Student: The target is 4a-hydroxytetrahydrobiopterin dehydratase from Deinococcus. The site spans a helical surface, a short loop and part of the long N-terminal stretch.

The target sequence is: MTEAEQGTPATKADTASPSTAGAPDARAVLSAEQLRTRMPSGWQGDTAAIWREWTFDTYLDGVQFAERVAQQAESVQHHPDLLITFRRVRVTYSTHDAGGVTALDVSEAASIRELR

The starting nanobody, numbered sequentially along its chain, is: DVQLVESGGGLVQPGGSLRLSCAASGFTFNSLLMGWFRQAPGKEREFIGAILVGIDFTYYADSEQGRFTISRDNSKNTLYLQMNSLRPEDTAVYYCAKADRVPGSRITADSMDYWGQGTLVTVSS

Co-folded model of the target and the binder:
């Protein structure tokens, strides 16, 4: 049994694309109000991109942190930009093909707190 | 193994309210997409709404008119569907579902990787 059949519904809702056309796009860009209310603690930015910077005791501590962020990103298939400089790592989230910050960006940003 | 178990279904009069629960196990109850669907007799499964559990961001079908609310309780690994102002046409089997990855497009039944067994809601006088 394929993954689709194991988790596949018995049928599609209404089968027609137009009725499911009302289903939301998971990658819709957040409004400024939505972002203000949902921005994770310690993060900055606007509807174009959100970011946070961490400082570390050593350069390699920063590299190791960045690697943990990359592993999480790979597991959920939603990747930030990672900028590693001397004892600093900046993580930036945006959904480029959507043209801005989506709920996915905010969700992944919020989860990084658990990687420290 | 991922398991989703719906409960809370039953018989309710028109205009009534009901809260469905989806107990989740076999995975971390954060940073994932979960949703609610329903299937009325003789009909296809219909999307109701979904939630990004880690930040409680919700998506609802455009046809949904504010009568249903999705919420969660991380301490119990449980997703809820609060249904108000119920009508006979809301009679259906209600399903909880989970996606391993958030889709790159619209959230539909095909987006979901795991399904519960469903709970029957009957709205009748």
């Amino acid at each position: 049994m394929t993954e689709a059949e194991q988790g596949t519904p018995a049928t599609k809702a209404d089968t027609a694309s137009p009725s499911t056309a009302g289903a939301p796009d998971a990658r819709a860009v957040l409004s400024a109000e939505q972002l203000r209310t949902r921005m994770p603690s310690g993060w900055q930015g606007d509807t174009a991109a959100i970011w946070r910077e961490w400082t570390f005791d050593t350069y390699l501590d920063g590299v190791q942190f960045a690697e943990r962020v990359a592993q999480q990103a790979e597991s959920v298939q939603h990747h930030p930009d990672l900028l590693i400089t001397f004892r600093r790592v900046r993580v930036t989230y945006s959904t480029h093909d959507a043209g801005g910050v989506t709920a996915l960006d905010v969700s992944e940003a919020a989860s990084i707190r658990e990687l420290r | 193994d991922v398991q989703l178990v719906e409960s809370g279904g039953g018989l309710v009069q028109p205009g009534g309210s009901l809260r469905l629960s989806c107990a989740a196990s076999g995975f971390t109850f954060n940073s994932l997409l979960m949703g609610w669907f329903r299937q009325a007799p003789g009909k296809e499964r219909e999307f109701i709404g979904a939630i990004l559990v880690g930040i409680d961001f919700t998506y609802y079908a455009d046809s949904e008119q504010g009568r249903f609310t999705i919420s969660r309780d991380n301490s119990k690994n449980t997703l809820y569907l609060q249904m108000n102002s119920l009508r006979p046409e809301d009679t259906a089997v209600y399903y909880c579902a989970k996606a391993d990855r958030v889709p790159g497009s619209r959230i539909t039944a095909d987006s979901m990787d795991y399904w519960g067994q469903g709970t029957l809601v009957t709205v009748s006088s």

How do the two meet?

Tutor: The binder's CDR2 lies against the target's helices, while CDR3 pairs its backbone with the target's Pro24 and Ala26. All structures and outcomes here are predicted, not measured. Each variant is compared with the baseline, the best design so far.

Student: What comes of Ser31 to Asn in CDR1, together with Pro103 to Gln in CDR3?

Tutor: Predicted affinity increases, and both edits enter the baseline. Ser31 grazes the target's Ser107 and Glu108, and Pro103 rests on its Ala26, yet neither replacement holds a steady contact. The binder shifts, packing Arg101 against target Val76 and Ile107 against target Pro24. That repositioning may explain the gain, but neither edit can take the credit alone.

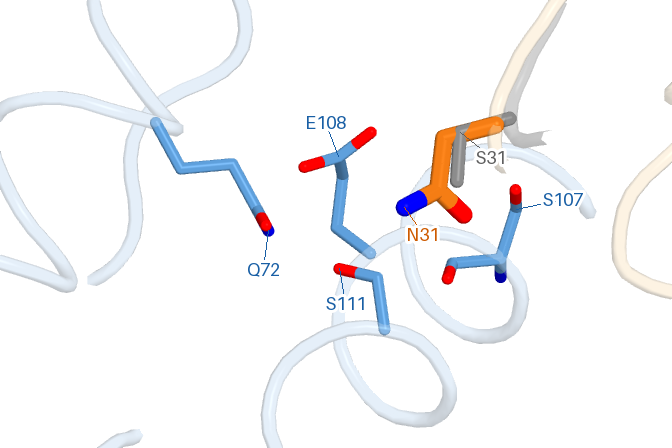
Ser31 to Asn, with the old side chain in gray, the new one in orange, and target Gln72, Ser107, Glu108 and Ser111 in blue. Each close-up shows one of several predicted models, with close polar atoms joined by dashes; the discussion ignores those that don't recur across predictions.

Student: And Arg106 to Lys, in CDR3?

Tutor: Computed binding is about the same, so the baseline stays. Both long, positive residues lie against target Ala23 and hydrogen-bond to its backbone. The pose moves and binder Val102 gains a backbone hydrogen bond to target Arg27, without evident benefit.

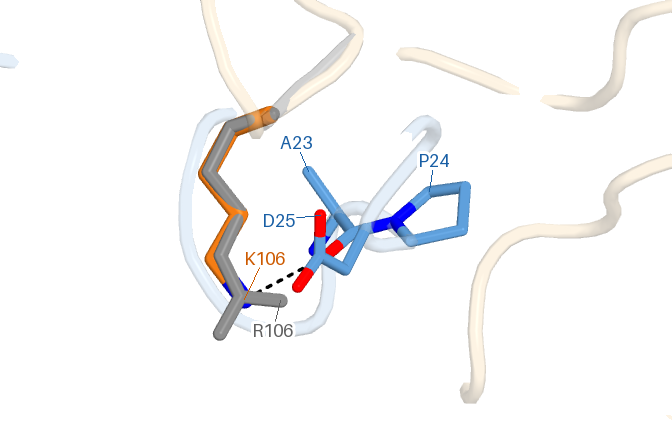
Arg106 to Lys beside target Ala23, Pro24 and Asp25, with the old binder laid onto the new pose.

Student: Back in CDR1, what does Asn31 to Thr do?

Tutor: This variant is predicted to bind better and becomes the baseline. Neither residue keeps a steady hold on the target, so the effect seems indirect. The binder settles differently, and its Val102 gains a backbone-to-backbone hydrogen bond with target Val76.

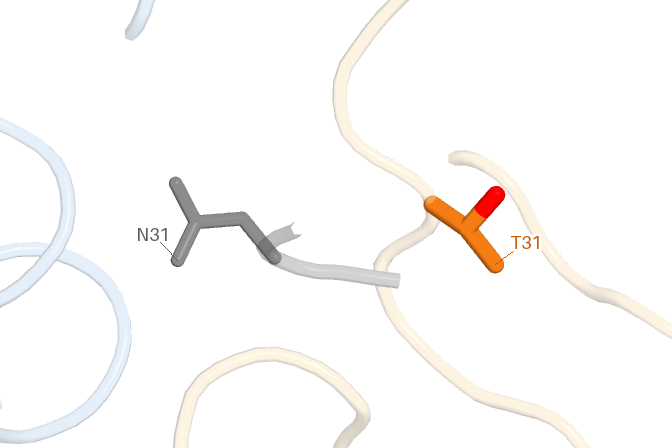
Asn31 to Thr, with no target residue near enough to draw.

Student: How about Phe57 to Leu, in CDR2?

Tutor: It scores far below the baseline, so Phe57 stays. The ring nestles against the target's Leu30, Arg38 and Ala103, whereas with leucine the binder cannot be placed reliably. Leucine is also hydrophobic, but probably lacks the broad, flat surface needed to span that patch.

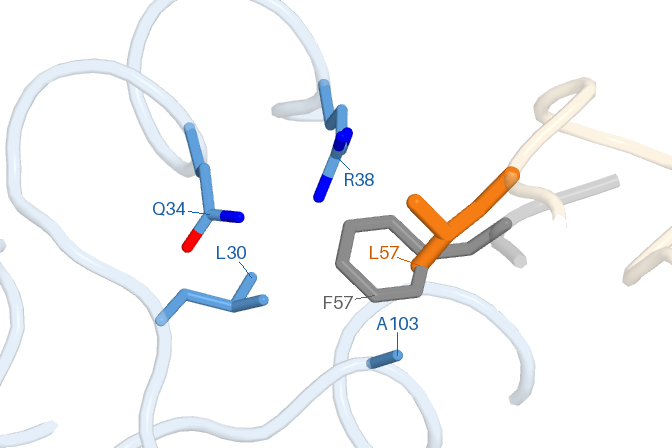
Phe57 to Leu among target Leu30, Gln34, Arg38 and Ala103.

Student: What if CDR3 takes both Ser105 to Leu and Arg106 to Asp?

Tutor: Computed binding goes down sharply, and both are dropped. In the baseline, Ser105 pairs backbones with target Ala26 and leans on Arg27, while Arg106 contacts target Ala23 and Asp25. The variant has no dependable pose. Leucine might crowd the backbone pairing, or aspartate might repel Asp25, but the two effects cannot be separated.

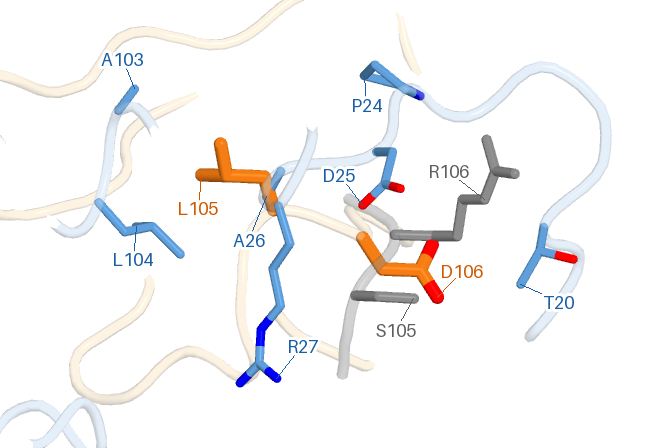
Ser105 to Leu and Arg106 to Asp near target Asp25, Ala26 and Arg27, with the variant laid onto the earlier pose.

Student: What about Asp100 to Asn with Asp110 to Glu, also in CDR3?

Tutor: The pair is predicted to bind worse and is not kept. Position 100 skims the target's Ser75 and Val76 with or without its charge. Asp110 brushes target Ala16 and Ser17, while the longer glutamate finds no steady partner. The pose shifts, but such faint contacts don't explain the loss.

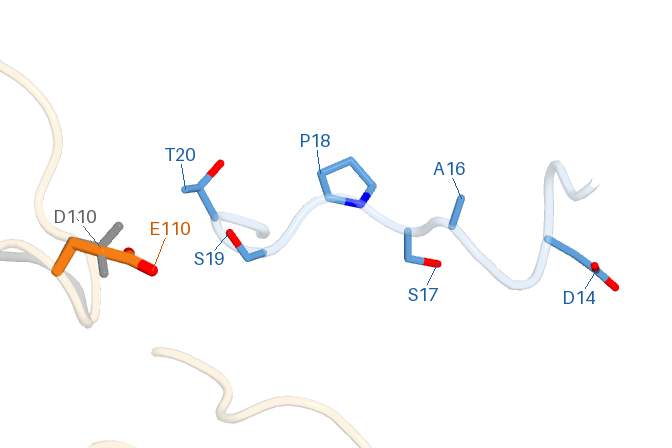
Asp110 to Glu near target Ala16, Ser17, Pro18 and Ser19.

Student: How does Thr108 to Asn fare in the same loop?

Tutor: It scores about level with the baseline, which keeps Thr108. Threonine sits against target Thr20, whereas asparagine, in a shifted pose, only just reaches target Ala23. The Thr20 contact therefore looks dispensable.

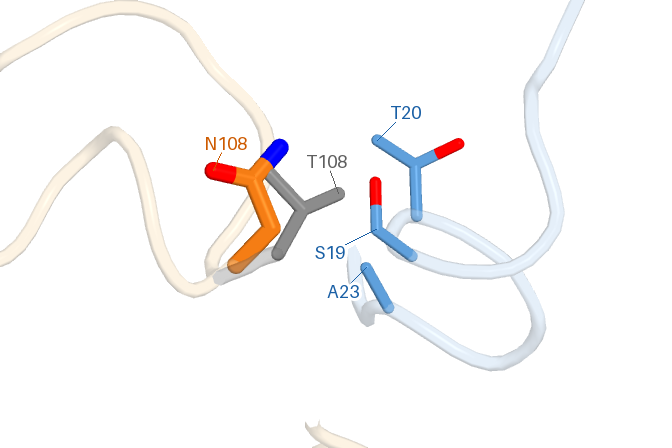
Thr108 to Asn beside target Ser19, Thr20 and Ala23.

Student: What follows from Tyr59 to Ile in CDR2, plus Asp113 to Met in CDR3?

Tutor: Predicted affinity decreases greatly, so neither carries forward. Tyr59 lies over the target's Pro24 and Ala26 and hydrogen-bonds to the Ala26 backbone, while Asp113 hardly meets target Lys12. The variant's placement is uncertain. Isoleucine has neither ring nor hydroxyl, making the tyrosine's loss a plausible cause, though Met113 may contribute.

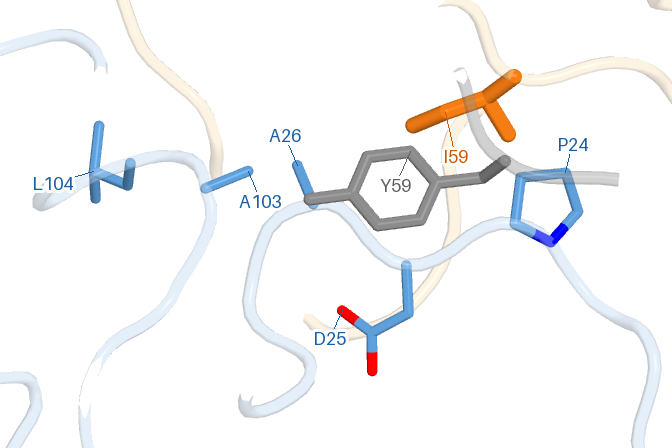
Tyr59 to Ile near target Pro24, Asp25 and Ala26.

Student: And Leu52 to Glu, in CDR2?

Tutor: That is expected to be a much weaker binder, and it is set aside. Leu52 covers the target's Ala103 and Leu104, and with glutamate no convincing pose emerges. Burying a charge against those nonpolar side chains probably costs too much.

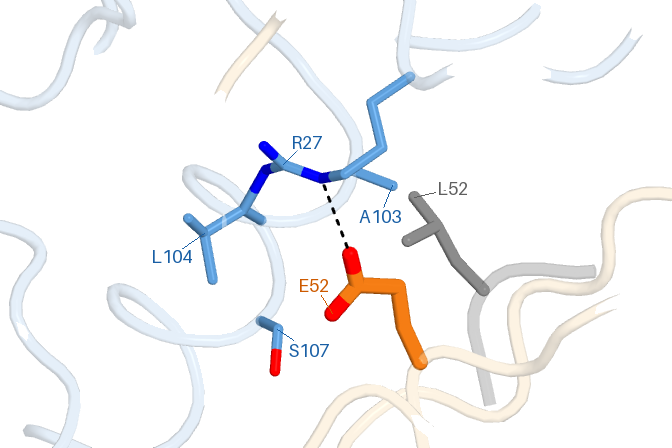
Leu52 to Glu beside target Arg27, Ala103, Leu104 and Ser107.

Student: What about Leu52 to Trp?

Tutor: Computed binding goes down, though less steeply, and Leu52 remains. Tryptophan keeps the contacts with target Ala103 and Leu104 and adds Ser107, while binder Phe57 picks up target Gln34. But in the shifted pose, Tyr59 loses its hydrogen bond to target Ala26, and Val102 loses both its bond to target Val76 and its packing against Leu104. The bulky ring seems to gain contact locally at the expense of the wider fit.

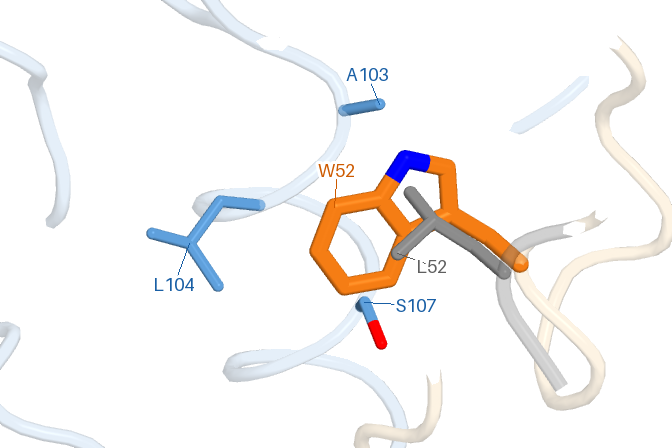
Leu52 to Trp beside target Ala103, Leu104 and Ser107.

Student: What does Asp110 to Glu do by itself?

Tutor: Predicted affinity is essentially unchanged, and the baseline stands. A glancing contact with target Ala16 and Ser17 gives way to an equally light one with Ser19. This suggests that the earlier pair's loss comes from Asp100 to Asn, or from the combination.

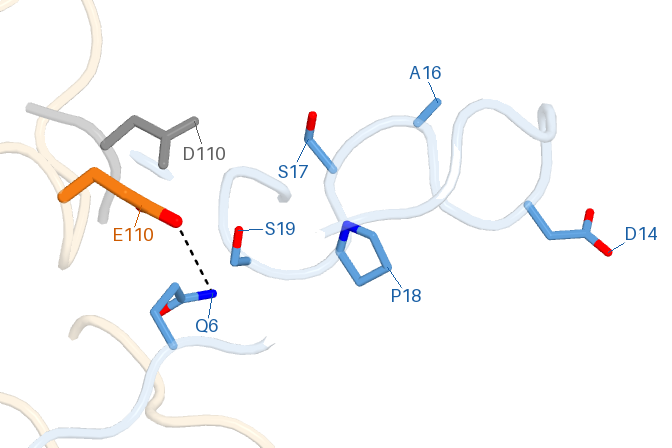
Asp110 to Glu near target Ala16, Ser17 and Ser19.

Student: How do Ile107 to Pro and Ala109 to Tyr fare together in CDR3?

Tutor: The variant is predicted to bind far worse and is discarded. Ile107 pairs backbones with target Pro24 and presses against Pro24 and Ala26, while Ala109 has no lasting contact. After the edits, there is no trustworthy pose. Proline lacks a backbone NH and could disrupt the pairing, though the bulky tyrosine may also interfere.

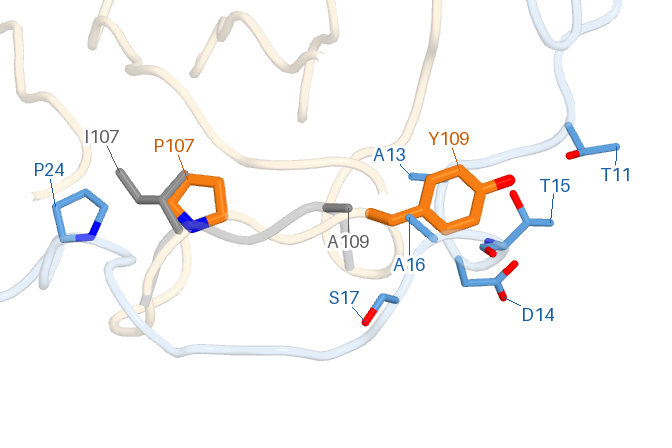
Ile107 to Pro and Ala109 to Tyr near target Ala13, Ala16 and Pro24, with the variant laid onto the earlier pose.

Student: What happens with Arg106 to Phe?

Tutor: Computed binding holds roughly steady, so Arg106 stays. Phenylalanine still lies against target Asp25 but gives up arginine's packing and hydrogen bond with Ala23. As the pose shifts, binder Tyr59 also loses its hydrogen bond to target Ala26. Apparently neither those bonds nor a positive charge at 106 is essential.

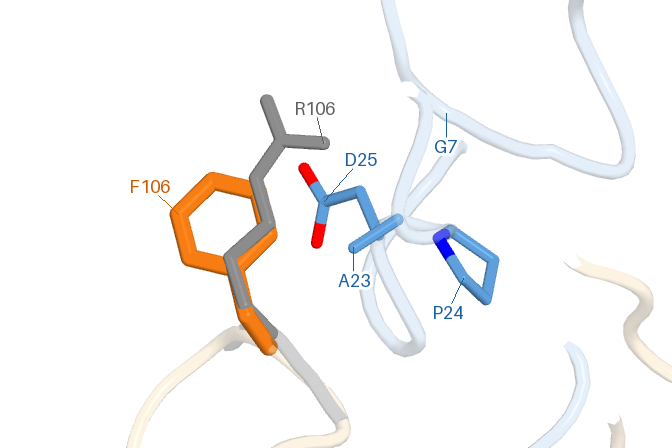
Arg106 to Phe beside target Ala23, Pro24 and Asp25, with the old binder laid onto the new pose.

Student: And Ala109 to Ile with Asp113 to Pro, both in CDR3?

Tutor: This variant scores far below the baseline, and neither edit is kept. Ala109 has no steady partner and Asp113 only grazes target Lys12, yet the edited binder finds no reliable position. The contacts don't account for that. Proline's rigid backbone or isoleucine's bulk might reshape the loop.

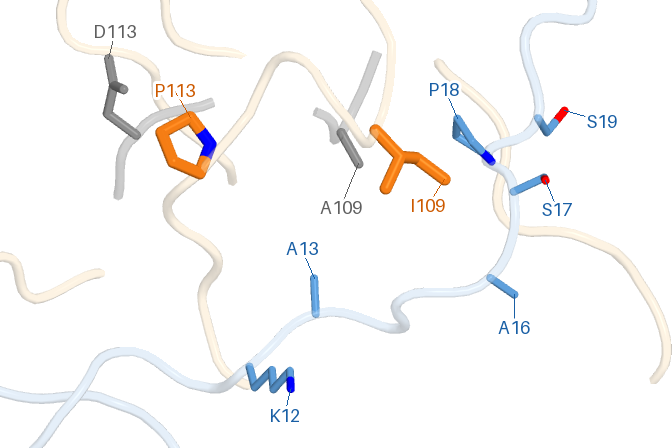
Ala109 to Ile and Asp113 to Pro near target Lys12, Ala13, Ala16 and Ser17.

Student: What comes of Gly54 to Glu, in CDR2?

Tutor: It is expected to be a stronger binder and becomes the baseline. Glycine, having no side chain, merely brushes target Ser107. With a shift in pose, glutamate lies along the target's Ala110 and Ser111 and forms a salt bridge with Arg113. Its reach and complementary charge probably explain the gain.

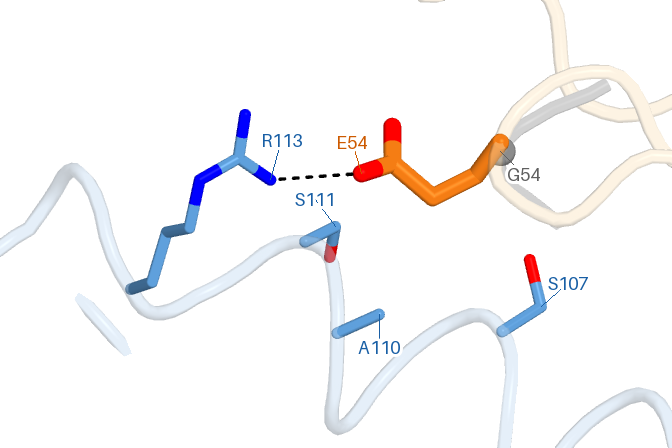
Gly54 to Glu beside target Ser107, Ala110, Ser111 and Arg113.

Student: And Gly104 to Asp, in CDR3?

Tutor: Predicted affinity decreases, so Gly104 stays. Glycine lightly touches target Arg27, and aspartate only skims Ala26 and Arg27, forming no salt bridge. The binder moves, losing Leu32's packing and Val102's backbone bond with target Val76, along with Ser105's packing against Arg27. The loop may need glycine's small size or flexibility here.

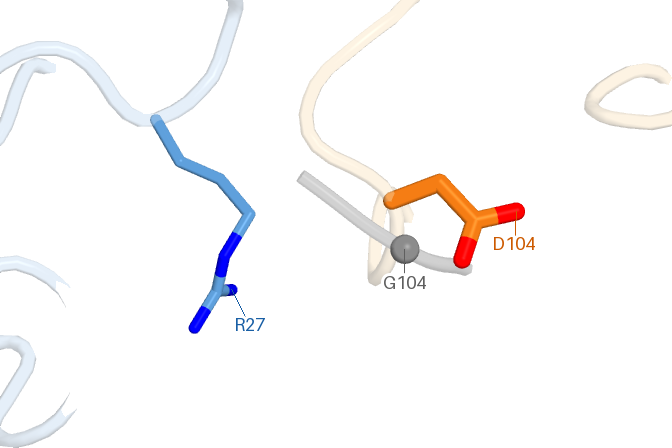
Gly104 to Asp beside target Arg27.

Student: Which design is best overall?

Tutor: The one that differs from the start by Ser31 to Thr, Gly54 to Glu and Pro103 to Gln. It is predicted to bind far better than the starting nanobody, and its interface is modelled with confidence.

Its sequence is: DVQLVESGGGLVQPGGSLRLSCAASGFTFNTLLMGWFRQAPGKEREFIGAILVEIDFTYYADSEQGRFTISRDNSKNTLYLQMNSLRPEDTAVYYCAKADRVQGSRITADSMDYWGQGTLVTVSS

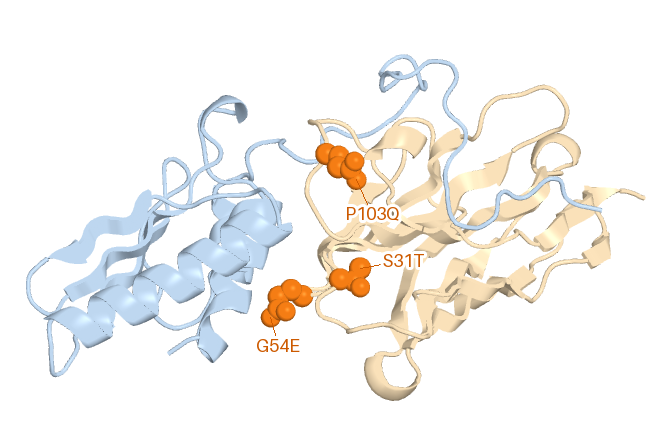
The final complex, with the target in pale blue, the binder in pale orange, and the side chains that differ from the start as orange spheres.

Student: So what does this target want from a binder?

Tutor: On the helices, the predictions favor well-fitted hydrophobic side chains: an aromatic ring at binder position 57 against target Leu30, Arg38 and Ala103, and a leucine-sized group at 52 against Ala103 and Leu104. They also favor glutamate at 54, within reach of target Arg113.

Along the loops, the favored design pairs backbones, with binder Ile107, Ser105 and Val102 meeting target Pro24, Ala26 and Val76 respectively, while Tyr59 covers Pro24 and Ala26. Tyr59, Ser105 and Ile107 look worth keeping, though they change only in paired edits. Thr31 seems to help indirectly, and binder positions 106, 108 and 110 tolerate some variation.

The predictions argue against a charge or a large ring at 52, a smaller aliphatic group at 57, and aspartate in place of Gly104, despite the target arginine nearby. More tentatively, they disfavor proline at 107 or 113, an acid at 106 beside target Asp25, and removing the charge of binder Asp100.